The starting design is an antibody Fv set against strands and neighbouring loops of its target, an EfeO-type cupredoxin-like domain-containing protein from a Thermoleophilaceae bacterium. All structures and binding changes here come from a computational model of the interface, not from measurement.

Target: MRAASVLLFAGASILSAGCSDAPDDRPARSVTVPPSKAVEIRAEEYRFDPGRVVVKEAGAGARLRIVMRNRGKLAHNLNVRKEDRDLASIRSFPPGQERAVSASLTPGDYELVCTVADHEDLGMVGKLEVR

Starting design: VH: QVQLQQPGAELVKPGASVKLSCKASGYTFTEYEMHWVKQRPGHGLEWIGEIYPGDDGTNYNEKIQKKATLTADKSSSTAFMQLSSLTSEDSAVYYCARYDNATGLYVWGAGTTVTVSS VL: DILLTQSPAILSVSPGERVSFSCRASQSVRNKLHWYQQRTNGSPRLLIKYATQSVSGIPSRFSGSGSGTDFTLSINSVESEDIANYYCQQDPDVTITFGSGTKLEIK

Co-folded model of the target and the binder:
Amino acid sequence: MRAASVLLFAGASILSAGCSDAPDDRPARSVTVPPSKAVEIRAEEYRFDPGRVVVKEAGAGARLRIVMRNRGKLAHNLNVRKEDRDLASIRSFPPGQERAVSASLTPGDYELVCTVADHEDLGMVGKLEVR
Amino acid sequence: QVQLQQPGAELVKPGASVKLSCKASGYTFTEYEMHWVKQRPGHGLEWIGEIYPGDDGTNYNEKIQKKATLTADKSSSTAFMQLSSLTSEDSAVYYCARYDNATGLYVWGAGTTVTVSS
Amino acid sequence: DILLTQSPAILSVSPGERVSFSCRASQSVRNKLHWYQQRTNGSPRLLIKYATQSVSGIPSRFSGSGSGTDFTLSINSVESEDIANYYCQQDPDVTITFGSGTKLEIK
């Protein structure tokens, strides 16, 4: 009788309940906007809200205004990225402030990425679709 | 016709302070970062810091001794940099430049030459 | 912190020659690397943004290449008005950094 199977059943679920800041794996909120309306994004540790933005009716492309408000406790930035290239950026700024960037984007799928410290590795990424 | 106007020269004594101005025109002053760059004679460009006039948020170059305090006056569309405790190492041309993500640091002032001399 | 190393410190070429300026970053900056020209007694002038992108009003003889850590600015046919110092600049986060510069001289 070595298994001791000691409570394989008892120990598994309880101790993780105390972490209120655990990453949220649920699908990010999505919004759809016309190209004439500013894309408004809130940042916190470690996500963008909305996490997915669809710009529709962009035709051959759009000049977008992206406004980010830092609702977190840390500095955050925003990079609009396609593949391995950044096409537009908001440089990092402190909590409680907001910044904007304008970007001319052709139709396609883009990433929104915070590259402050290890924030990207912690899941601070979003999606931007231009249709 | 975005323009940044800086005074041409400032002559100051060691230990004193000076407040350099950068008057913006041709755009919405509160929507763009204003950056400041130092260039000593015969040297390259050194970033000092930035201010966002929309909320007075600032960032400074942490790798150099802080000499500068950045402020902005929305009513006059003017950014300011105060330099304190001046020494001969502070003799330089000081540029303001507007940052725009689409064009980077595209619009520059003509620079203010600060001379620290006894 | 990311250091930008430009080499050589001085380039001396004849009019009409092709010239290349090197900028190396101490760690990857992806494509967030920009190039500036500064003529004697002038303000810096943006030439190339995001490593390779043209800037309105800049002559087409200027081009940029590279990504990651190794970047090149090229002038395909140097003109006398191109006598200047050339700087690379990166802005990954919080701190903007300029390279040490390369001076272009015409023989």
């Amino acid at each position: 009788m070595r298994a001791a199977s000691v409570l394989l059943f008892a120990g598994a679920s309880i101790l993780s309940a105390g972490c209120s800041d655990a990453p949220d794996d649920r699908p990010a909120r999505s919004v759809t906007v016309p190209p004439s309306k500013a894309v408004e994004i809130r940042a916190e540790e470690y996500r963008f809200d909305p996490g997915r933005v669809v710009v529709k009716e962009a035709g051959a492309g759009a000049r977008l205004r992206i406004v980010m408000r830092n609702r977190g406790k840390l500095a955050h930035n925003l990079n609009v990225r396609k593949e391995d290239r950044d096409l537009a950026s908001i440089r990092s700024f402190p909590p409680g402030q907001e910044r904007a960037v304008s970007a001319s984007l052709t139709p396609g799928d883009y990433e929104l990425v915070c590259t402050v410290a290890d924030h990207e590795d912690l899941g601070m990424v979003g999606k931007l679709e231009v249709r | 016709q975005v323009q940044l106007q800086q005074p041409g020269a400032e002559l100051v004594k060691p230990g004193a302070s000076v407040k350099l101005s950068c008057k913006a025109s041709g755009y919405t002053f509160t929507e763009y970062e204003m950056h400041w760059v130092k260039q000593r004679p015969g040297h390259g460009l050194e970033w000092i810091g930035e201010i966002y006039p929309g909320d007075d948020g600032t960032n400074y170059n942490e790798k150099i001794q802080k000499k500068a305090t950045l402020t902005a006056d929305k009513s006059s569309s003017t950014a300011f940099m105060q330099l304190s405790s001046l020494t001969s190492e502070d003799s330089a041309v000081y540029y303001c430049a507007r940052y725009d993500n689409a064009t980077g640091l595209y619009v520059w002032g003509a620079g203010t030459t600060v001379t620290v001399s006894s | 912190d990311i250091l930008l190393t430009q080499s050589p410190a001085i380039l001396s070429v004849s009019p009409g020659e092709r010239v290349s300026f090197s900028c190396r970053a101490s760690q990857s900056v992806r494509n967030k690397l920009h190039w500036y020209q500064q003529r004697t007694n002038g303000s810096p002038r943006l030439l190339i943004k995001y490593a390779t992108q043209s800037v309105s009003g800049i002559p087409s003889r200027f081009s940029g290449s590279g990504s990651g850590t190794d970047f090149t600015l090229s002038i395909n046919s140097v003109e006398s008005e191109d006598i200047a110092n050339y700087y690379c600049q990166q802005d990954p986060d919080v701190t903007i950094t300029f390279g040490s510069g390369t001076k272009l001289e015409i023989k």

Numbering runs sequentially along each chain. Binder residues are marked VH or VL, and unmarked residues are the target's.

VH Glu33 and VH Glu50 form salt bridges with the loop residue Arg91, and VH Tyr99 rests against it. VH Tyr52 and VH Asp55 meet Arg99, while VH Asn101 touches Ser89 and Val101. CDR-L1 lies along Arg81 and Asp84 to Asp86, and CDR-L3 hydrogen-bonds to Arg91 and Ser92. Each mutant is built on, and compared with, the best design so far.

Q: What verdict would you predict for glycine in place of VL Asn31, in CDR-L1?

A: Very favourable; predicted binding rises sharply. Asparagine lay against Arg85 and Asp86 and bonded to the latter's backbone, whereas glycine only grazes Asp86. However, VL Arg30 gains a backbone-to-backbone hydrogen bond with Asp86, and VH Asn101 reaches Ile90 and the Arg91 backbone, though VH Asp55 loses contacts. Removing the side chain may let the loop settle against the strand. The edit is kept.

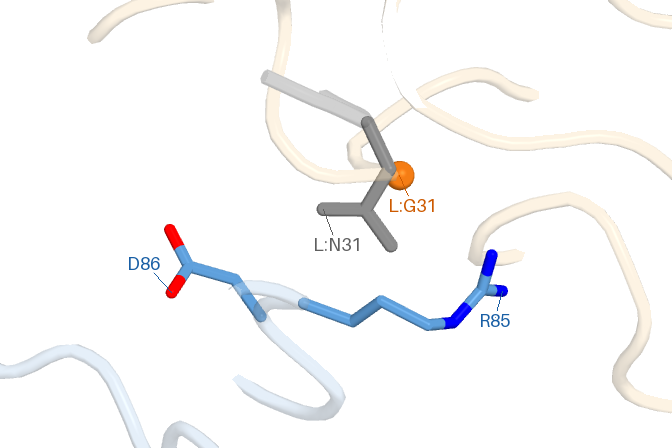
Glycine in place of VL Asn31 near Arg85 and Asp86, with the old side chain gray, the new residue orange and the target blue. Dashes in these pictures mark polar contacts in a single prediction; the description keeps to bonds found in a majority of the models.

Q: Is predicted binding better with glutamine in place of VH Asn101, in CDR-H3?

A: No, it is far worse. Asparagine hydrogen-bonds to the backbones of both Arg91 and Ala100. Glutamine still touches Ile90 and Val101 but keeps only the Arg91 bond, and VL Lys32 loses its bond to Ser89. The amide probably sits too far out to bridge both.

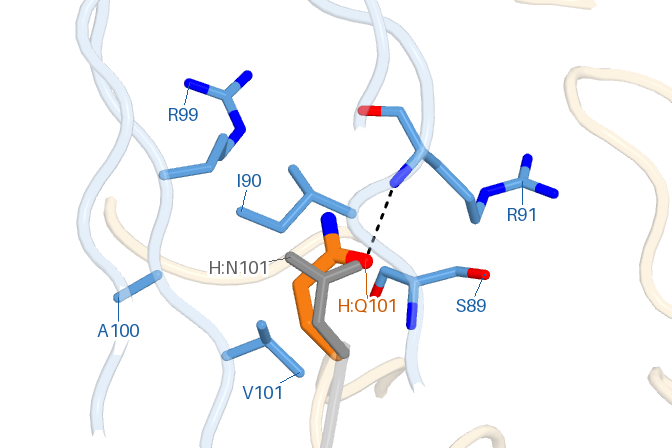
Glutamine in place of VH Asn101, with Ile90, Arg91, Ala100 and Val101.

Q: Would tyrosine in place of VH Glu50, with histidine in place of VL Arg30, be expected to bind less well?

A: No, it is predicted to bind better. The CDR-H2 tyrosine gives up a salt bridge and merely brushes Arg91. Histidine trades a salt bridge with Asp84 for hydrogen bonds to its side chain and backbone, and removes a positive charge beside Arg81. That relief may help, but neither edit is tested alone. Both are carried forward.

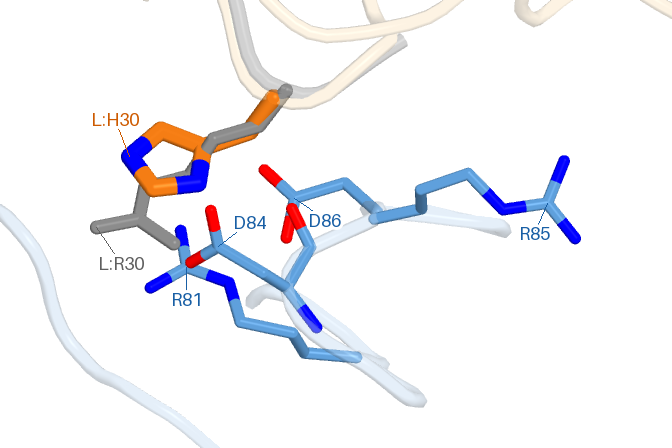
Histidine in place of VL Arg30, with Arg81, Asp84 and Asp86.

Q: What is the expected outcome of glutamate in place of VH Asp55, in CDR-H2?

A: Binding is likely impaired. Aspartate hydrogen-bonds to Gln97, while glutamate only leans on it. The charge is unchanged, so the extra length probably misplaces the carboxylate.

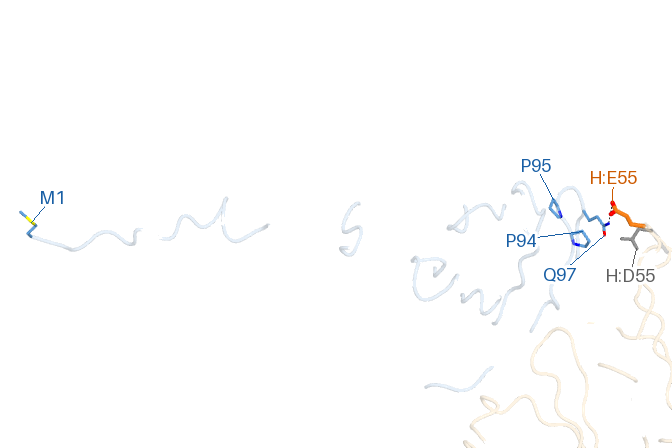
Glutamate in place of VH Asp55, near Pro94 and Gln97.

Q: How would you judge leucine in place of VH Asn101?

A: Very unfavourable; predicted binding falls steeply. Leucine is similar in size, but its side chain cannot hydrogen-bond. Both backbone bonds disappear, leaving glancing contact with Ser89, Arg91 and Val101, and VL Val94 loses its bond to Arg91. Filling the space seems insufficient here.

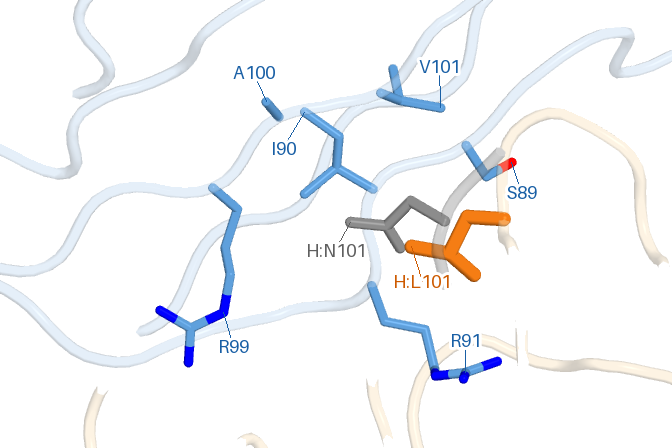
Leucine in place of VH Asn101, with Ser89, Arg91, Ala100 and Val101.

Q: Does modelled binding improve with phenylalanine in place of VH Tyr52, in CDR-H2?

A: No, it is about the same. Either ring lies against Arg99, suggesting that the hydroxyl adds little. The tyrosine stays.

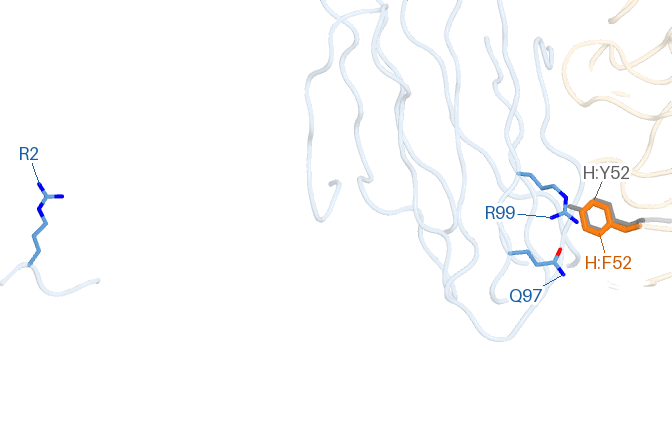
Phenylalanine in place of VH Tyr52, near Gln97 and Arg99.

Q: Would valine in place of VH Ala102, with glutamine in place of VL Asp93, weaken predicted binding?

A: Yes, greatly, and the model finds no reliable placement. The CDR-H3 alanine sat against Ser102, and the CDR-L3 aspartate hydrogen-bonded to Asn77, Arg91 and Ser92. Valine could crowd the strand or glutamine could disturb those bonds, but the two effects cannot be separated.

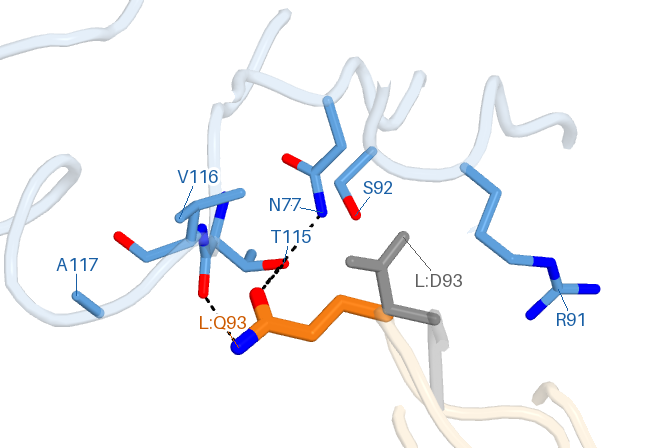
Glutamine in place of VL Asp93, with Asn77, Arg91 and Ser92.

Q: What would you expect from methionine in place of VH Asn101, with aspartate in place of VL Lys32?

A: Binding is likely much impaired, and no trustworthy arrangement emerges. Methionine lacks the amide that bridged Arg91 and Ala100. The CDR-L1 lysine bonded to Asn79 and Ser89 and lay against Asp86, which might repel an aspartate. Either edit could be responsible.

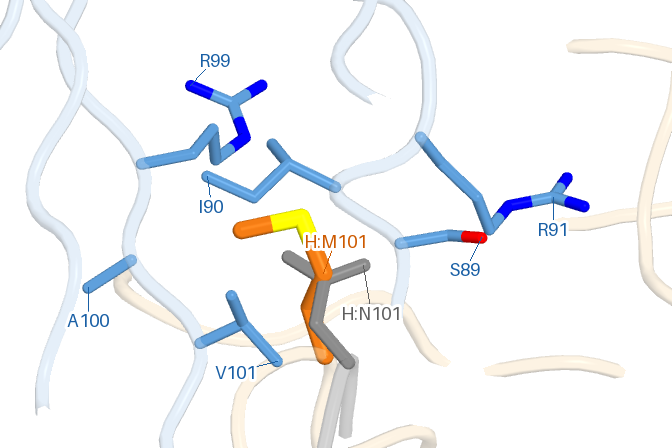
Methionine in place of VH Asn101, overlaid on the earlier design's pose, with Ile90, Arg91 and Ala100.

Q: What is your verdict on glutamate in place of VH Tyr99, with phenylalanine in place of VL Tyr50?

A: Neutral; predicted binding is roughly flat. In CDR-H3, glutamate replaces ring contact with a salt bridge to Arg91. In CDR-L2, phenylalanine still covers Asp86, Leu87 and Ala88 but loses the hydrogen bonds to Ser89. A gain may be offsetting a loss. Neither edit is kept.

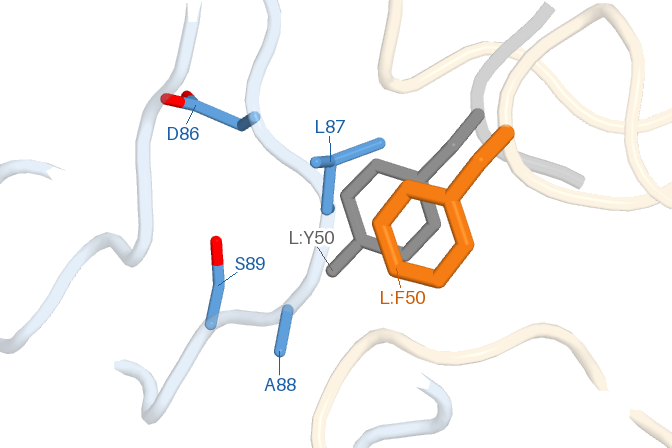
Phenylalanine in place of VL Tyr50, along Asp86, Leu87, Ala88 and Ser89.

Q: Is computed binding better with isoleucine in place of VH Asn101?

A: No, it is much worse. Isoleucine makes neither backbone bond and hardly reaches Ser89, Ala100 or Val101. VL Asp93 and VL Val94 also lose their bonds to Arg91. As with leucine, a nonpolar side chain appears ill suited to exposed backbone.

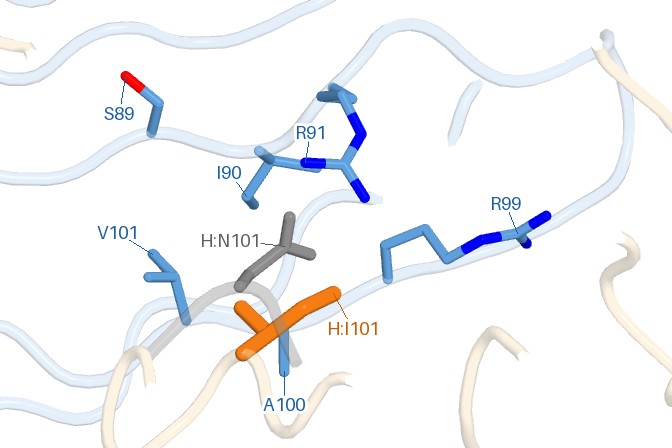
Isoleucine in place of VH Asn101, with Ser89, Arg91, Ala100 and Val101.

Q: Would phenylalanine in place of VH His35, with serine in place of VL Tyr50, be predicted to bind less well?

A: Yes, less well. The CDR-H1 phenylalanine presses on Arg91, which histidine only skimmed, but serine has no lasting target contact. The binder shifts, and VH Glu33 gains a salt bridge to Arg99. Losing the ring along Asp86 to Ser89 is a plausible cause, though it is not isolated.

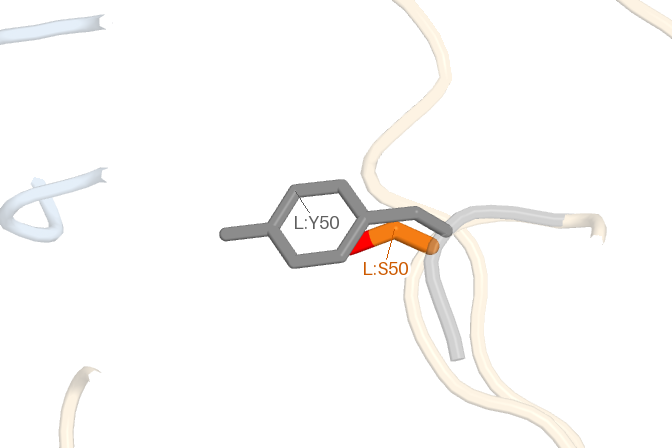
Serine in place of VL Tyr50, with the old binder overlaid on the new pose and no target residue near enough to draw.

Q: What outcome is expected for methionine in place of VH Gly57, in CDR-H2?

A: Binding is likely impaired. Methionine reaches Pro94, where glycine had no regular contact. VH Asp55 swaps its Gln97 bond for a salt bridge to Arg99, and VH Asn101 leaves Ile90. These changes do not clearly explain the decline.

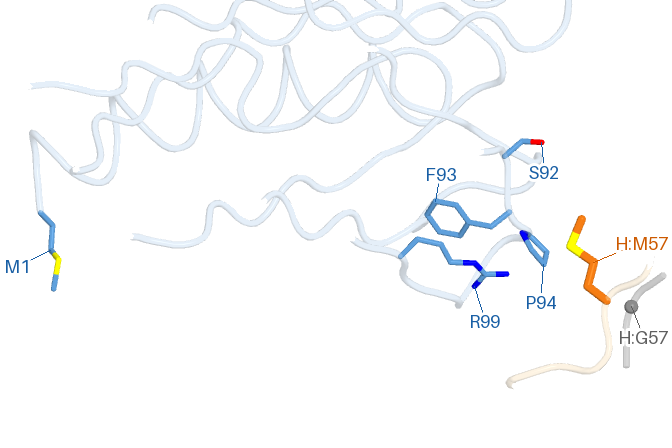
Methionine in place of VH Gly57, near Ser92, Phe93 and Pro94.

Q: How would you rate tyrosine in place of VL His30, with methionine in place of VL Tyr50?

A: Very unfavourable; modelled binding drops a long way. The new tyrosine spreads over Arg81 and Asp84 to Asp86 but loses both hydrogen bonds to Asp84. Methionine touches only Leu87, giving up the Ser89 bonds. Both edits sacrifice polar contacts, so both may contribute.

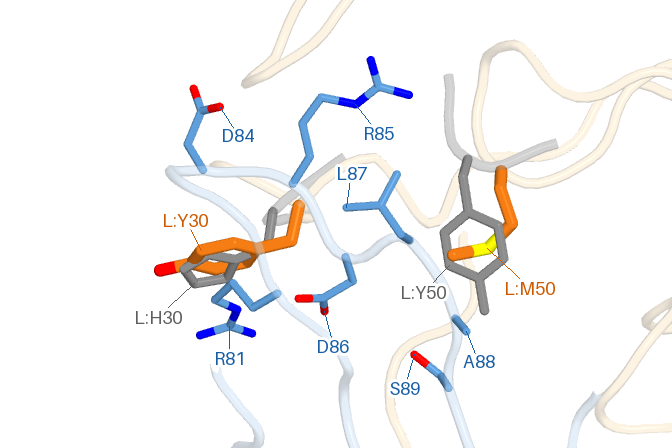
Tyrosine in place of VL His30 and methionine in place of VL Tyr50, with Arg81 and Asp84 to Ser89.

Q: Is predicted binding better with arginine in place of VH Tyr99, plus phenylalanine in place of VL Tyr50?

A: No, it is far worse, with no dependable docking. The same phenylalanine was tolerated alongside VH Glu99, which points to the arginine. This position faces Arg91, so repulsion between positive charges is a likely reason.

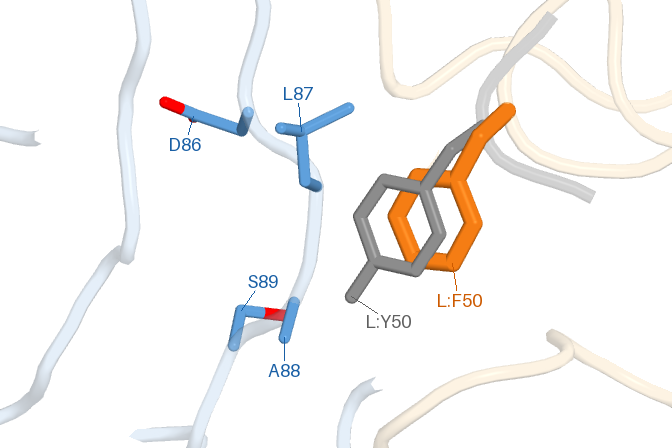
Phenylalanine in place of VL Tyr50, with Asp86 to Ser89.

Q: Would arginine in place of VH Asn101, with valine in place of VH Ala102, lower predicted binding?

A: Yes, by a wide margin, and the binder's position becomes uncertain. A long, charged side chain replaces the short bridging amide, and a branched one replaces the alanine against Ser102. The result fits the other VH Asn101 mutants, while valine's share remains unknown.

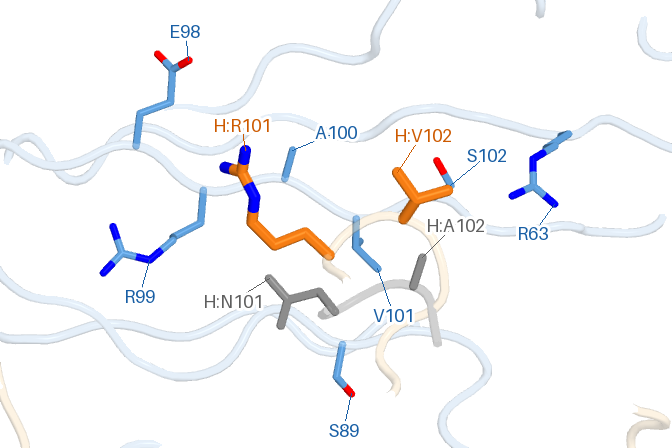
Arginine in place of VH Asn101 and valine in place of VH Ala102, near Ser89 and Arg99 to Ser102.

Q: What do you expect of serine in place of VH Asp55, with tyrosine in place of VL Asp91?

A: Binding is likely severely impaired, and the model settles on no convincing complex. VH Asp55 bonded to Gln97, and VL Asp91, in CDR-L3, formed a salt bridge with the target's Arg91. Tyrosine cannot supply that charge, which may matter, though serine could also contribute.

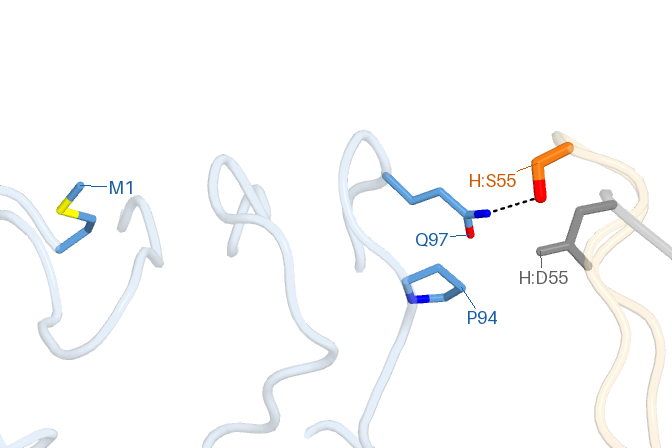
Serine in place of VH Asp55, near Pro94 and Gln97.

Q: What verdict would you give proline in place of VH Tyr52, with glycine in place of VL Asp93?

A: Very unfavourable; predicted binding falls heavily. Proline still touches Arg99, but glycine retains only a backbone bond with Ser92, losing those to Asn77 and Arg91. The binder shifts, and VH Tyr99 leaves Arg91. Lost hydrogen bonds or a proline-distorted loop could each explain this.

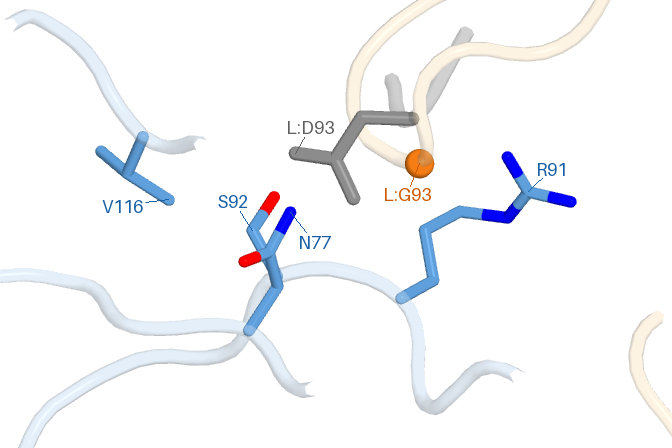
Glycine in place of VL Asp93, with Asn77, Arg91 and Ser92.

The best design overall carries VL Gly31, VL His30 and VH Tyr50. It is predicted to bind far better than the start, with a confidently modelled interface.

Final design: VH: QVQLQQPGAELVKPGASVKLSCKASGYTFTEYEMHWVKQRPGHGLEWIGYIYPGDDGTNYNEKIQKKATLTADKSSSTAFMQLSSLTSEDSAVYYCARYDNATGLYVWGAGTTVTVSS VL: DILLTQSPAILSVSPGERVSFSCRASQSVHGKLHWYQQRTNGSPRLLIKYATQSVSGIPSRFSGSGSGTDFTLSINSVESEDIANYYCQQDPDVTITFGSGTKLEIK

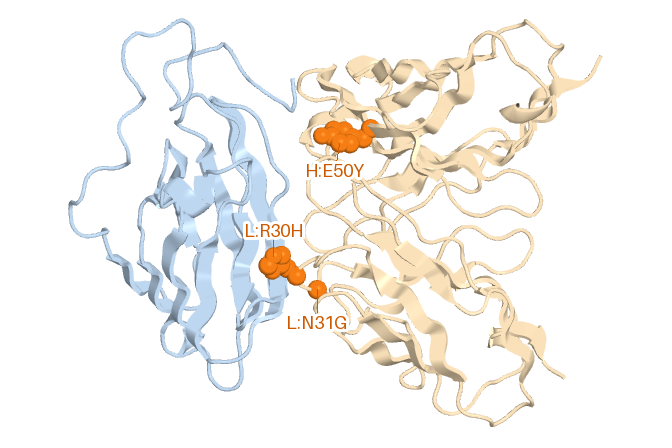
The final complex, with the target pale blue, the binder pale orange and the changed side chains as orange spheres.

The predictions favour a binder that meets this target's exposed backbone with well-placed hydrogen bonds. The clearest preference is asparagine at VH 101, bridging Arg91 and Ala100; longer or nonpolar replacements all fare much worse. Glycine is favoured at VL 31, beside Asp86. Aspartate beats glutamate at VH 55, facing Gln97, and either tyrosine or phenylalanine serves at VH 52, against Arg99.

Paired edits give less certain guidance. They favour acidic partners for Arg91, as at VH Glu33 and VL Asp91, although the VH Glu50 salt bridge appears dispensable. They also support histidine at VL 30 for Asp84, lysine at VL 32 for Asn79 and Ser89, an aromatic ring at VL 50 along Asp86 to Ala88, aspartate at VL 93 for Asn77 and Ser92, and a small side chain at VH 102.

The predictions argue against placing positive charge next to Arg91, adding methionine's bulk at VH 57, or trading well-aligned hydrogen bonds for a larger contact surface.